# A nanobody against a DUF3016 domain protein, step by step

The surface this nanobody covers is formed by two helical stretches and their neighboring loops in a DUF3016 domain-containing protein from Thalassotalea euphylliae. It mixes acidic, polar and nonpolar side chains. Nothing here is measured in a lab: the structures are predicted, and each effect is judged by computation from the modelled interface.

Target sequence: MKQTTSVVITALISSTLSFSSLASSSSALSPATNKVEINWTNAEHYRDLRSTTETKQATQRRFFKEMGEYLNHLSTQLPDGYKLALEVTQVDLAGRIRFVNGQQVRIVKDIDYPNMAFSYRLTAPNGQLIKAETAQVKGKRFLLGAQHQPHKLKPFAYEKKMIEAWFDKHIVPQI

Starting nanobody: EVQLVESGGGVVQPGGSLRLSCVASRITVSSINTAWYRQTPGNQRDWLATIHTDGRTNYADSVKGRFTVSRDNAKNTVYLQMNSLRPEDTALYYCRDPTNDYWGQGTLVTVSS

A model of the two together, with the target as the first chain:
């Protein structure tokens, strides 16, 4: 490649670069474990993925990181060579942002359950497709549990518990 | 209420063995999947092993070949046999029913040289 061509191509490569394109309406986690991959498609259209303390974009970055790390953690249960791929098309966090005394506050009521919509593919080590489905996961009973103390919850705990329940119900029996 | 109670933790030398017990009440261990986890301070709980209702077992790579999960339906108990213990196995160990999200309170294992 000539020097002038390299400069132009480098600029284009830089604009499309890094990490499976963390930018814009689609992003994917790095396949550090080689077991799970998540594509967050059209995230600007997600029903509720924002907070009262940071920009919508910052909240999305934190959510993608936290949920990606959590799914990687769950994926330690996958035997070697298994792969799980998700394409997430909708996210609705637990609770709802409301105005209270002139301030925006996220209020969590039992009717404001978290939910996500995604398609997924689970493949065996030989590449055989084990399961591929579209899922609409709803944590309708997310406030139940006598031992839960909401004031001690880590970020996105309701959504993490919801995705763990899906993983336990739909992935674990297949492996 | 359903309870899972771990026991059998203690202090052991490297290379030693321990067997942990998870005794269930108000639920039958043969009707649930039972999983073992461990946790070190400041970290999330790490999955170690699962015994399924059908008797299949799965193990995390870090413990495969050293740990064995088993079930005694007559005693309504699930065991974790831990062999060739290392200092990095020092942790609080939990049993869990992942379907119903019941956890035990944990039993401490310390492996010290």
């Amino acid at each position: 490649m000539k020097q002038t061509t390299s400069v132009v191509i480098t600029a284009l490569i830089s604009s499309t670069l890094s990490f499976s394109s963390l930018a814009s309406s689609s992003s994917a986690l790095s396949p550090a474990t080689n077991k799970v991959e998540i594509n967050w498609t059209n995230a600007e259209h997600y029903r509720d993925l924002r907070s009262t303390t940071e920009t919508k974009q910052a909240t999305q970055r934190r959510f993608f990181k936290e949920m990606g790390e959590y799914l990687n953690h769950l994926s330690t249960q996958l035997p070697d060579g298994y792969k799980l791929a998700l394409e997430v098309t909708q996210v609705d966090l637990a609770g709802r942002i409301r105005f209270v005394n002139g301030q925006q506050v996220r209020i969590v009521k039992d009717i404001d359950y978290p939910n996500m919509a995604f398609s997924y593919r689970l493949t065996a080590p030989n590449g055989q497709l084990i399961k591929a489905e579209t899922a609409q996961v709803k944590g309708k009973r997310f406030l139940l549990g006598a031992q839960h103390q909401p004031h001690k919850l880590k970020p996105f705990a309701y959504e993490k518990k919801m995705i763990e329940a899906w993983f336990d119900k739909h992935i674990v029996p297949q492996i | 209420e359903v309870q899972l109670v771990e026991s059998g933790g203690g202090v052991v030398q490297p290379g030693g063995s321990l067997r942990l017990s998870c005794v269930a009440s108000r639920i039958t261990v043969s009707s649930i999947n039972t999983a073992w986890y461990r946790q070190t301070p400041g970290n999330q709980r790490d999955w170690l092993a699962t015994i399924h209702t059908d008797g299949r077992t799965n193990y995390a790579d870090s413990v495969k070949g050293r740990f064995t999960v088993s079930r005694d339906n007559a005693k309504n108990t699930v065991y974790l046999q831990m062999n060739s213990l290392r200092p990095e196995d020092t942790a609080l160990y939990y049993c869990r029913d992942p379907t119903n999200d019941y956890w035990g309170q944990g039993t401490l294992v310390t492996v010290s040289s």

Numbering is sequential along each chain and follows no antibody scheme. One helical stretch of the target presents Y70, H73, T76 and Q77, followed by P79 and D80 in a loop. The other presents E164, D168, V172 and P173, with I175 ending the chain.

At the start, the binder's framework residues Q44 and R45 meet target H73, W47 rests against T76 and Q77, and D61 lies near the similarly charged D80. In the binder's CDR3 loop, R96 forms salt bridges with target E164 and D168, P98 lies against D168, and D101 pairs with K161. Each step mutates the reference, meaning the best design so far, and is compared with it.

## 1. N58I/R96Y

N58I/R96Y is predicted to be damaging. In the reference, binder N58 in CDR2 only grazes target I175, while R96 pairs with the acids E164 and D168. The variant has no reliable pose, so its contacts cannot be read. Losing the positive charge is a plausible cause, but the two mutations cannot be separated here. The starting design remains the reference.

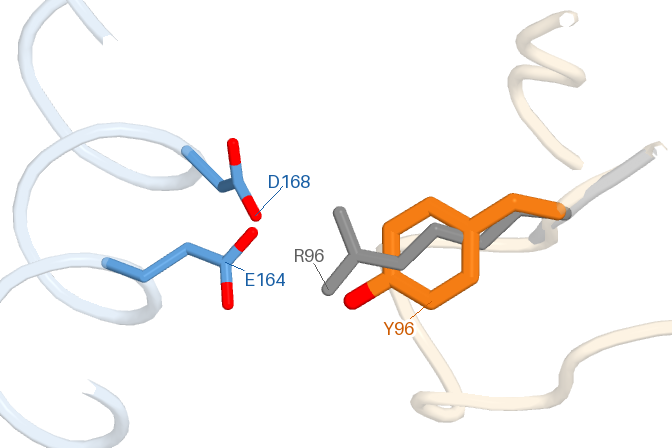
R96Y laid onto the earlier design's pose, with the old side chain in gray, the new one in orange and target E164 and D168 in blue. Dashes in these pictures mark polar contacts in a single prediction; the text goes by what most predictions agree on, which may be fewer bonds.

## 2. R96F

With R96F alone, predicted affinity falls. Phenylalanine puts an uncharged ring where the binder's arginine meets target E164 and D168, and again the model cannot place the binder with confidence. Changing position 96 is thus enough to cause a loss, probably because a ring cannot replace the salt bridges. The mutation is dropped.

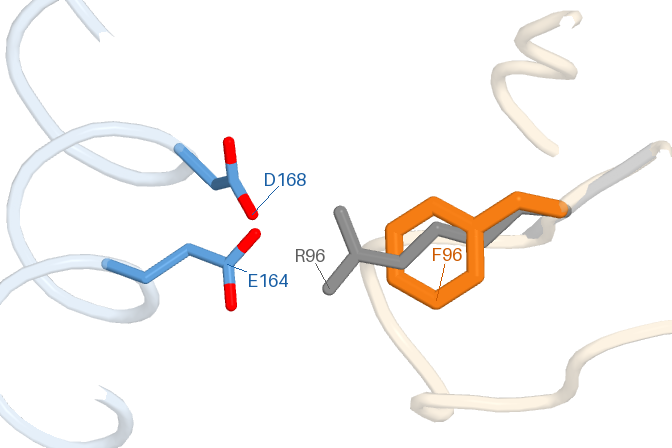
R96F laid onto the earlier design's pose, beside target E164 and D168.

## 3. P98L

P98L brings a predicted loss and is also set aside. The binder's proline lies against target D168, whereas the leucine variant has no dependable pose. Leucine reaches farther and frees a backbone that proline restrains. Either change could disturb CDR3, and the contacts do not say which matters.

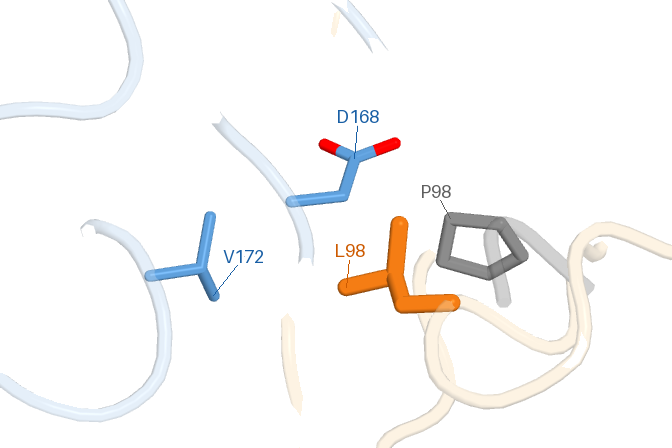
P98L with target D168 and V172.

## 4. N33G/D101G

Predicted affinity rises with N33G/D101G, which becomes the reference. Binder position 33, in CDR1, has no stable contact with the target before or after. In CDR3, D101G gives up the salt bridge to target K161 and adds nothing in its place.

The contacts therefore do not explain the gain. Glycine may let a loop settle differently, or removing an acid may help near an acidic surface, but neither mutation is tested alone. The pairing with K161 does appear dispensable.

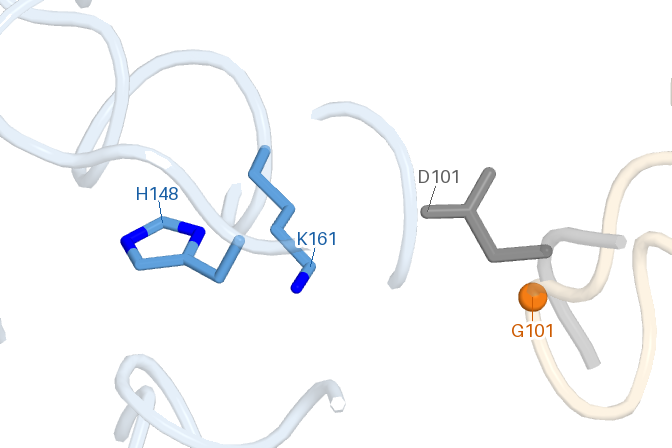
D101G with target H148 and K161.

## 5. R96K

R96K gives a large predicted gain and is carried forward. The binder's lysine makes salt bridges with target E164 and D168, just as arginine does, so the partners alone cannot account for the difference. Arginine spreads its charge over a broad, flat group, while lysine carries a compact charge on a flexible chain. That shape may fit these acids better. Even a swap that preserves charge can matter a great deal.

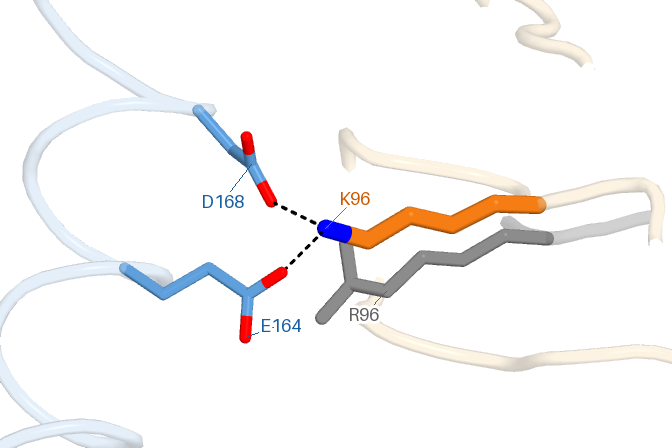
R96K with target E164 and D168.

## 6. K96D/P98S

Predicted affinity is far lower for K96D/P98S. The reference has binder K96 paired with target E164 and D168, and P98 against D168, but the variant cannot be positioned reliably. Aspartate would bring a negative charge toward these acids, making repulsion a likely cause, although the serine may contribute. Neither mutation is kept.

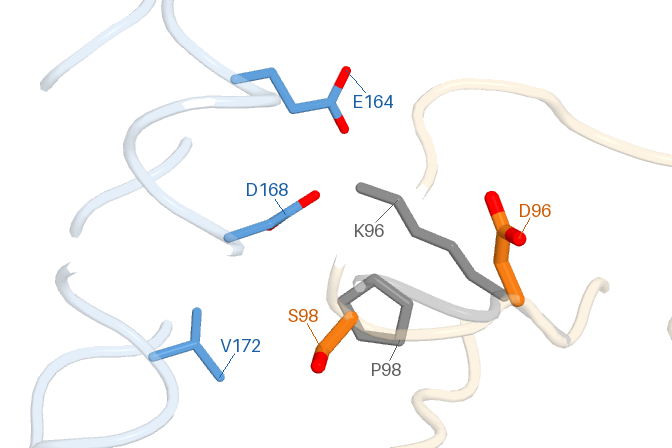
K96D/P98S laid onto the earlier design's pose, with target E164, D168 and V172.

## 7. T57L/K96R

T57L/K96R is predicted to be strongly damaging, so the reference stands. Binder position 57, in CDR2, makes no lasting target contact as either threonine or leucine. The restored R96 still pairs with target E164 and D168. Since this undoes the mutation of step 5, the arginine probably explains much of the loss, though an indirect effect of L57 cannot be excluded.

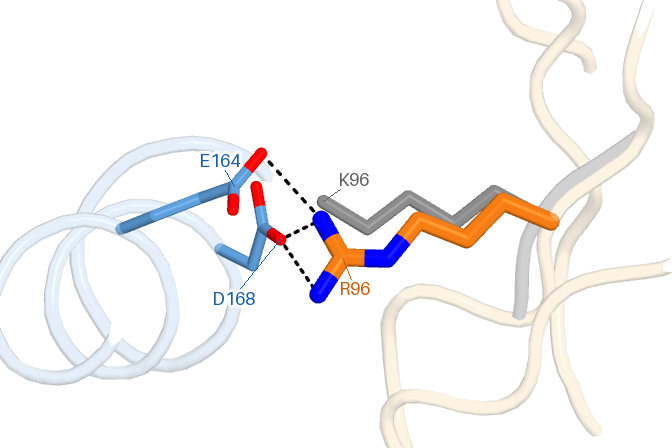
K96R with target E164 and D168.

## 8. P98N

P98N is predicted to be tolerated, with essentially no change, and the reference keeps its proline. Where that proline rests on target D168, asparagine only brushes D168 and V172. Proline's ring is evidently not required at binder position 98 in this background, and a looser polar contact serves about as well.

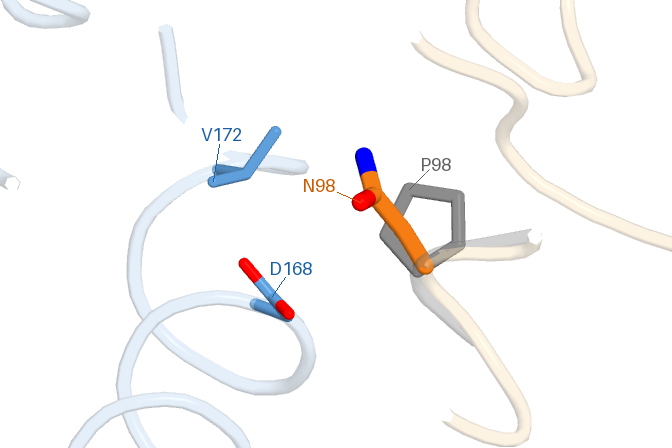
P98N with target D168 and V172.

## 9. R56S/K96N

Predicted affinity falls sharply with R56S/K96N, and the pair is discarded. In the reference, binder R56 in CDR2 hydrogen bonds to the backbone of target P173 and I175, while K96 holds E164 and D168. Serine is much shorter than arginine, and asparagine lacks lysine's charge. Both anchors are plausibly lost, but the variant has no trustworthy pose and the blame cannot be divided.

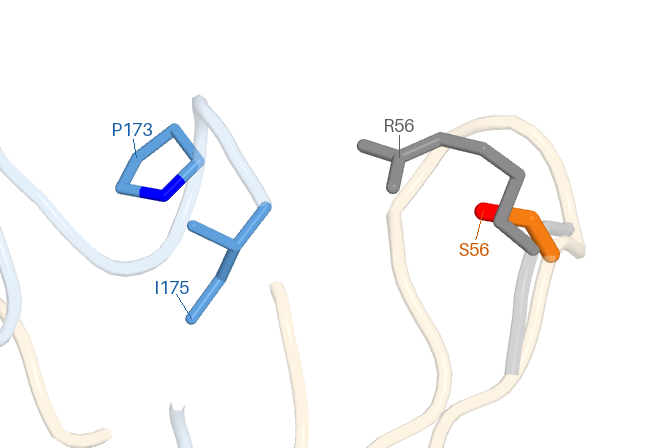
R56S laid onto the earlier design's pose, with target P173 and I175.

## 10. T50Y/P98Q

T50Y/P98Q leaves predicted affinity about level. Binder T50 in CDR2 scarcely reaches target Q77, whereas the larger tyrosine packs against V172. Q98 keeps the packing on target D168 and adds hydrogen bonds to Q77 and D168.

Elsewhere, binder H52 shifts from target V172 to P173, and R56 loses its hydrogen bond to the P173 backbone. The new contacts may simply offset the lost ones, which is why a mutation's neighbors deserve inspection too. The reference is unchanged.

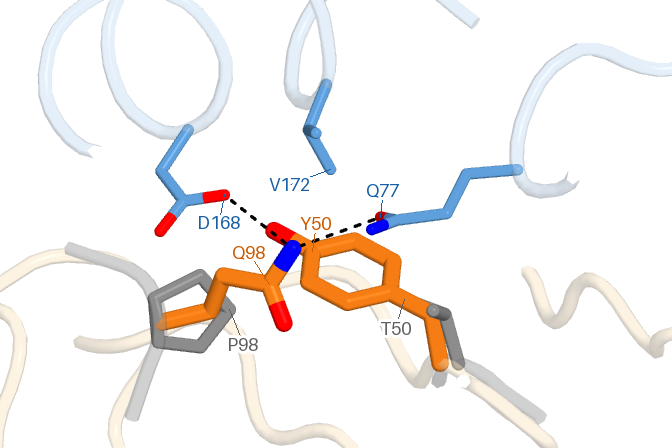
T50Y/P98Q with target Q77, D168 and V172.

## 11. N58I/P98G

The result of N58I/P98G is a large predicted loss, and neither mutation is retained. Binder N58 lightly touches target P79 and I175, and isoleucine does pack against I175. Meanwhile G98, with no side chain, keeps only a faint contact with target D168. A more flexible CDR3, the loss of the polar amide at 58, or both could be responsible. The added hydrophobic contact is not enough to compensate.

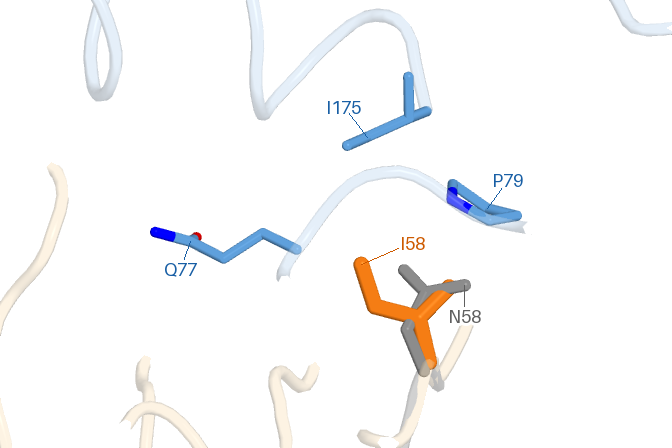
N58I with target Q77, P79 and I175.

## 12. G33N/P98V

G33N/P98V is predicted to be advantageous and becomes the reference. Binder position 33 returns to its original asparagine, which now grazes target V172 and P173 where glycine has no stable contact. V98 keeps proline's packing on target D168 and extends it to V172.

A short, branched, nonpolar side chain suits a neighbor like V172, and may fit where the longer leucine of step 3, tried in an earlier background, does not. Valine is an appealing explanation, but this step does not isolate it.

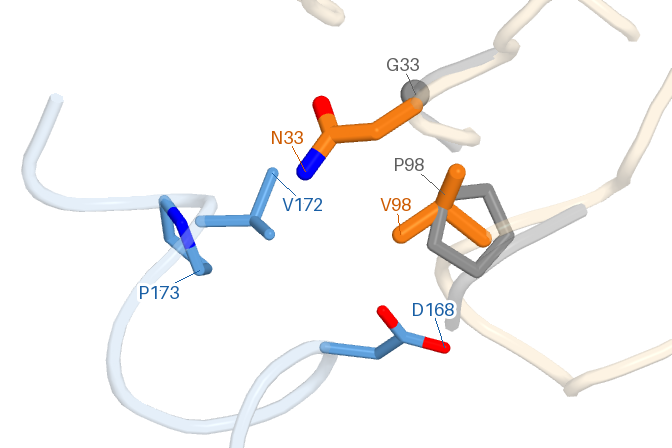
G33N/P98V with target D168, V172 and P173.

## 13. T50I/N58T

For T50I/N58T, predicted affinity is much lower, and the reference stays. Binder N58 now hydrogen bonds to the backbone of target I175 in the reference, while the shorter-reaching threonine makes no consistent contact. T50 skims target Q77 and V172, and isoleucine skims only V172. The framework's Y37 also loses its hydrogen bond to target Q77. These missing polar contacts could explain the loss, and either mutation may play a part.

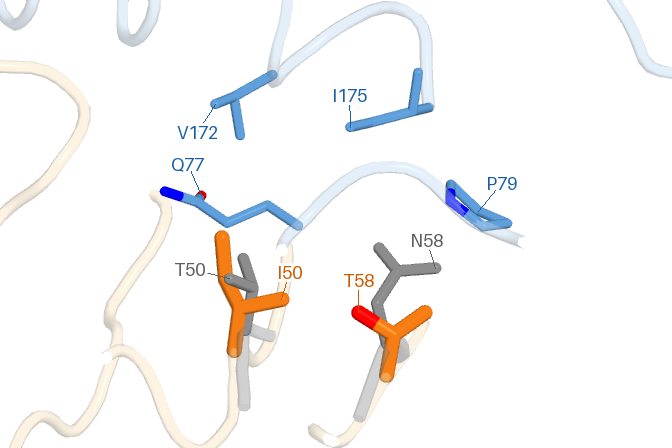
T50I/N58T with target Q77, P79, V172 and I175.

## 14. R56W/V98A

R56W/V98A lowers predicted affinity greatly and is not adopted. The binder's R56 hydrogen bonds to the backbone of target P173 and I175 disappear, and A98 retains none of valine's packing on D168 and V172. The binder takes a different pose, with W56 against target A85, L86, E87, S119, Y120 and R121. Those contacts belong to another arrangement, so they do not strengthen the original site. Weakening CDR2 and CDR3 together may be what allows the move.

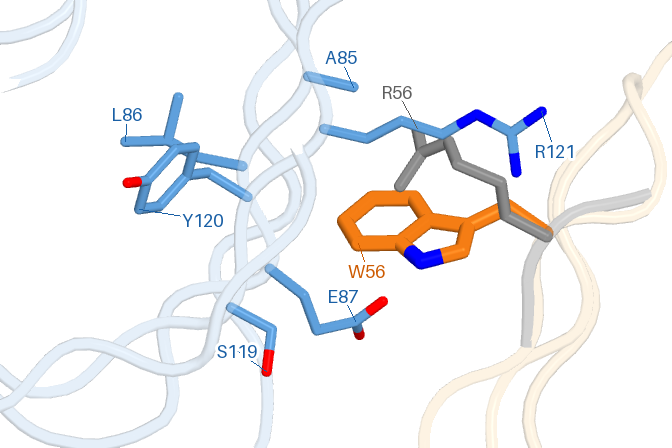
R56W with the old binder laid onto the new pose, showing target A85, L86, E87, S119, Y120 and R121.

## 15. N58E

N58E alone causes a large predicted loss, leaving the reference in place. The binder's asparagine hydrogen bonds to the backbone of target I175, but glutamate makes only glancing contact with P79 and I175. Binder R56 also loses its bond to the target's P173 backbone. New packing by binder Q44 on target Y70, and by H52 on I175, does not make up the difference.

Asparagine's amide can donate a hydrogen bond, which a charged glutamate cannot, and the acid may be unwelcome near the target's chain end. A need for a well-placed amide would also fit the isoleucine and threonine variants.

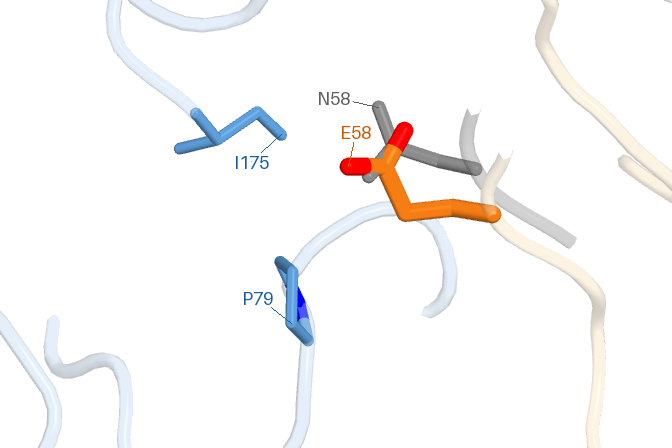
N58E with target P79 and I175.

## 16. T53S

Predicted affinity holds steady with T53S. Neither threonine nor serine at this CDR2 position of the binder has a persistent target contact, so removing a methyl group probably changes little at the interface. The reference keeps T53.

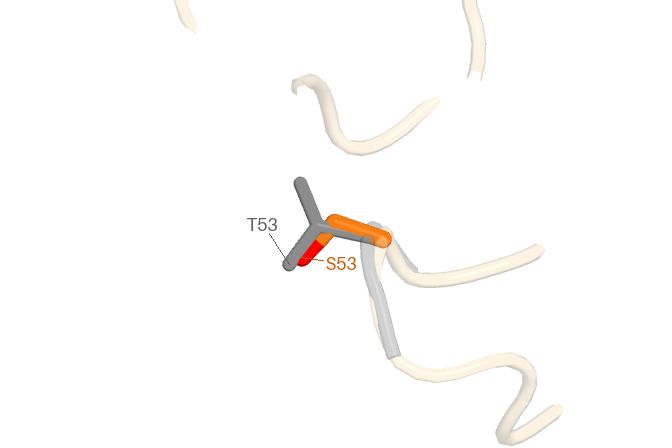
T53S, with no target residue close enough to be drawn.

## The resulting design and the target's preferences

The best design overall is the reference from step 12, which differs from the start by R96K/P98V/D101G. Its predicted affinity is far higher than the starting design's, and its interface is modelled with confidence.

Final nanobody: EVQLVESGGGVVQPGGSLRLSCVASRITVSSINTAWYRQTPGNQRDWLATIHTDGRTNYADSVKGRFTVSRDNAKNTVYLQMNSLRPEDTALYYCKDVTNGYWGQGTLVTVSS

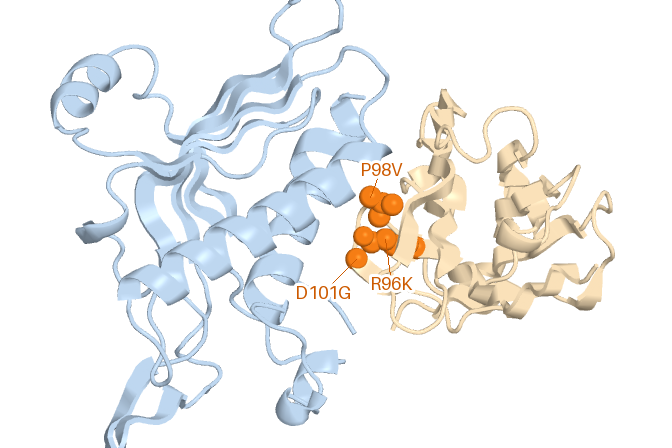
The whole final complex, with the target in pale blue, the binder in pale orange and the side chains that differ from the start as orange spheres.

The predictions favor a positive charge at binder position 96, facing target E164 and D168, with lysine well ahead of arginine. At 98 they favor a compact side chain against target D168 and V172. Valine appears in the best design, and proline and asparagine perform alike. The salt bridge from binder 101 to target K161 is not needed.

In CDR2, the predictions favor N58 and R56, which hydrogen bond to the backbone at the target's chain end, beside H52 packing on target V172. The evidence is firmer for N58, since R56 is only ever changed along with another residue. The binder's framework covers the other helix, with Y37 bonding to target Q77, Q44 and R45 to H73, and W47 resting on T76 and Q77. These positions are never mutated, nor is D61 near target D80, so their preferences remain open.

The predictions argue against aromatic, neutral or acidic residues at binder position 96, leucine at 98 and glutamate at 58. Glycine, alanine and serine at 98 appear only in losing pairs and call for caution. Above all, the modelled interface favors keeping the lysine on the acidic helix and the hydrogen bonds at the chain end over trading them for hydrophobic bulk.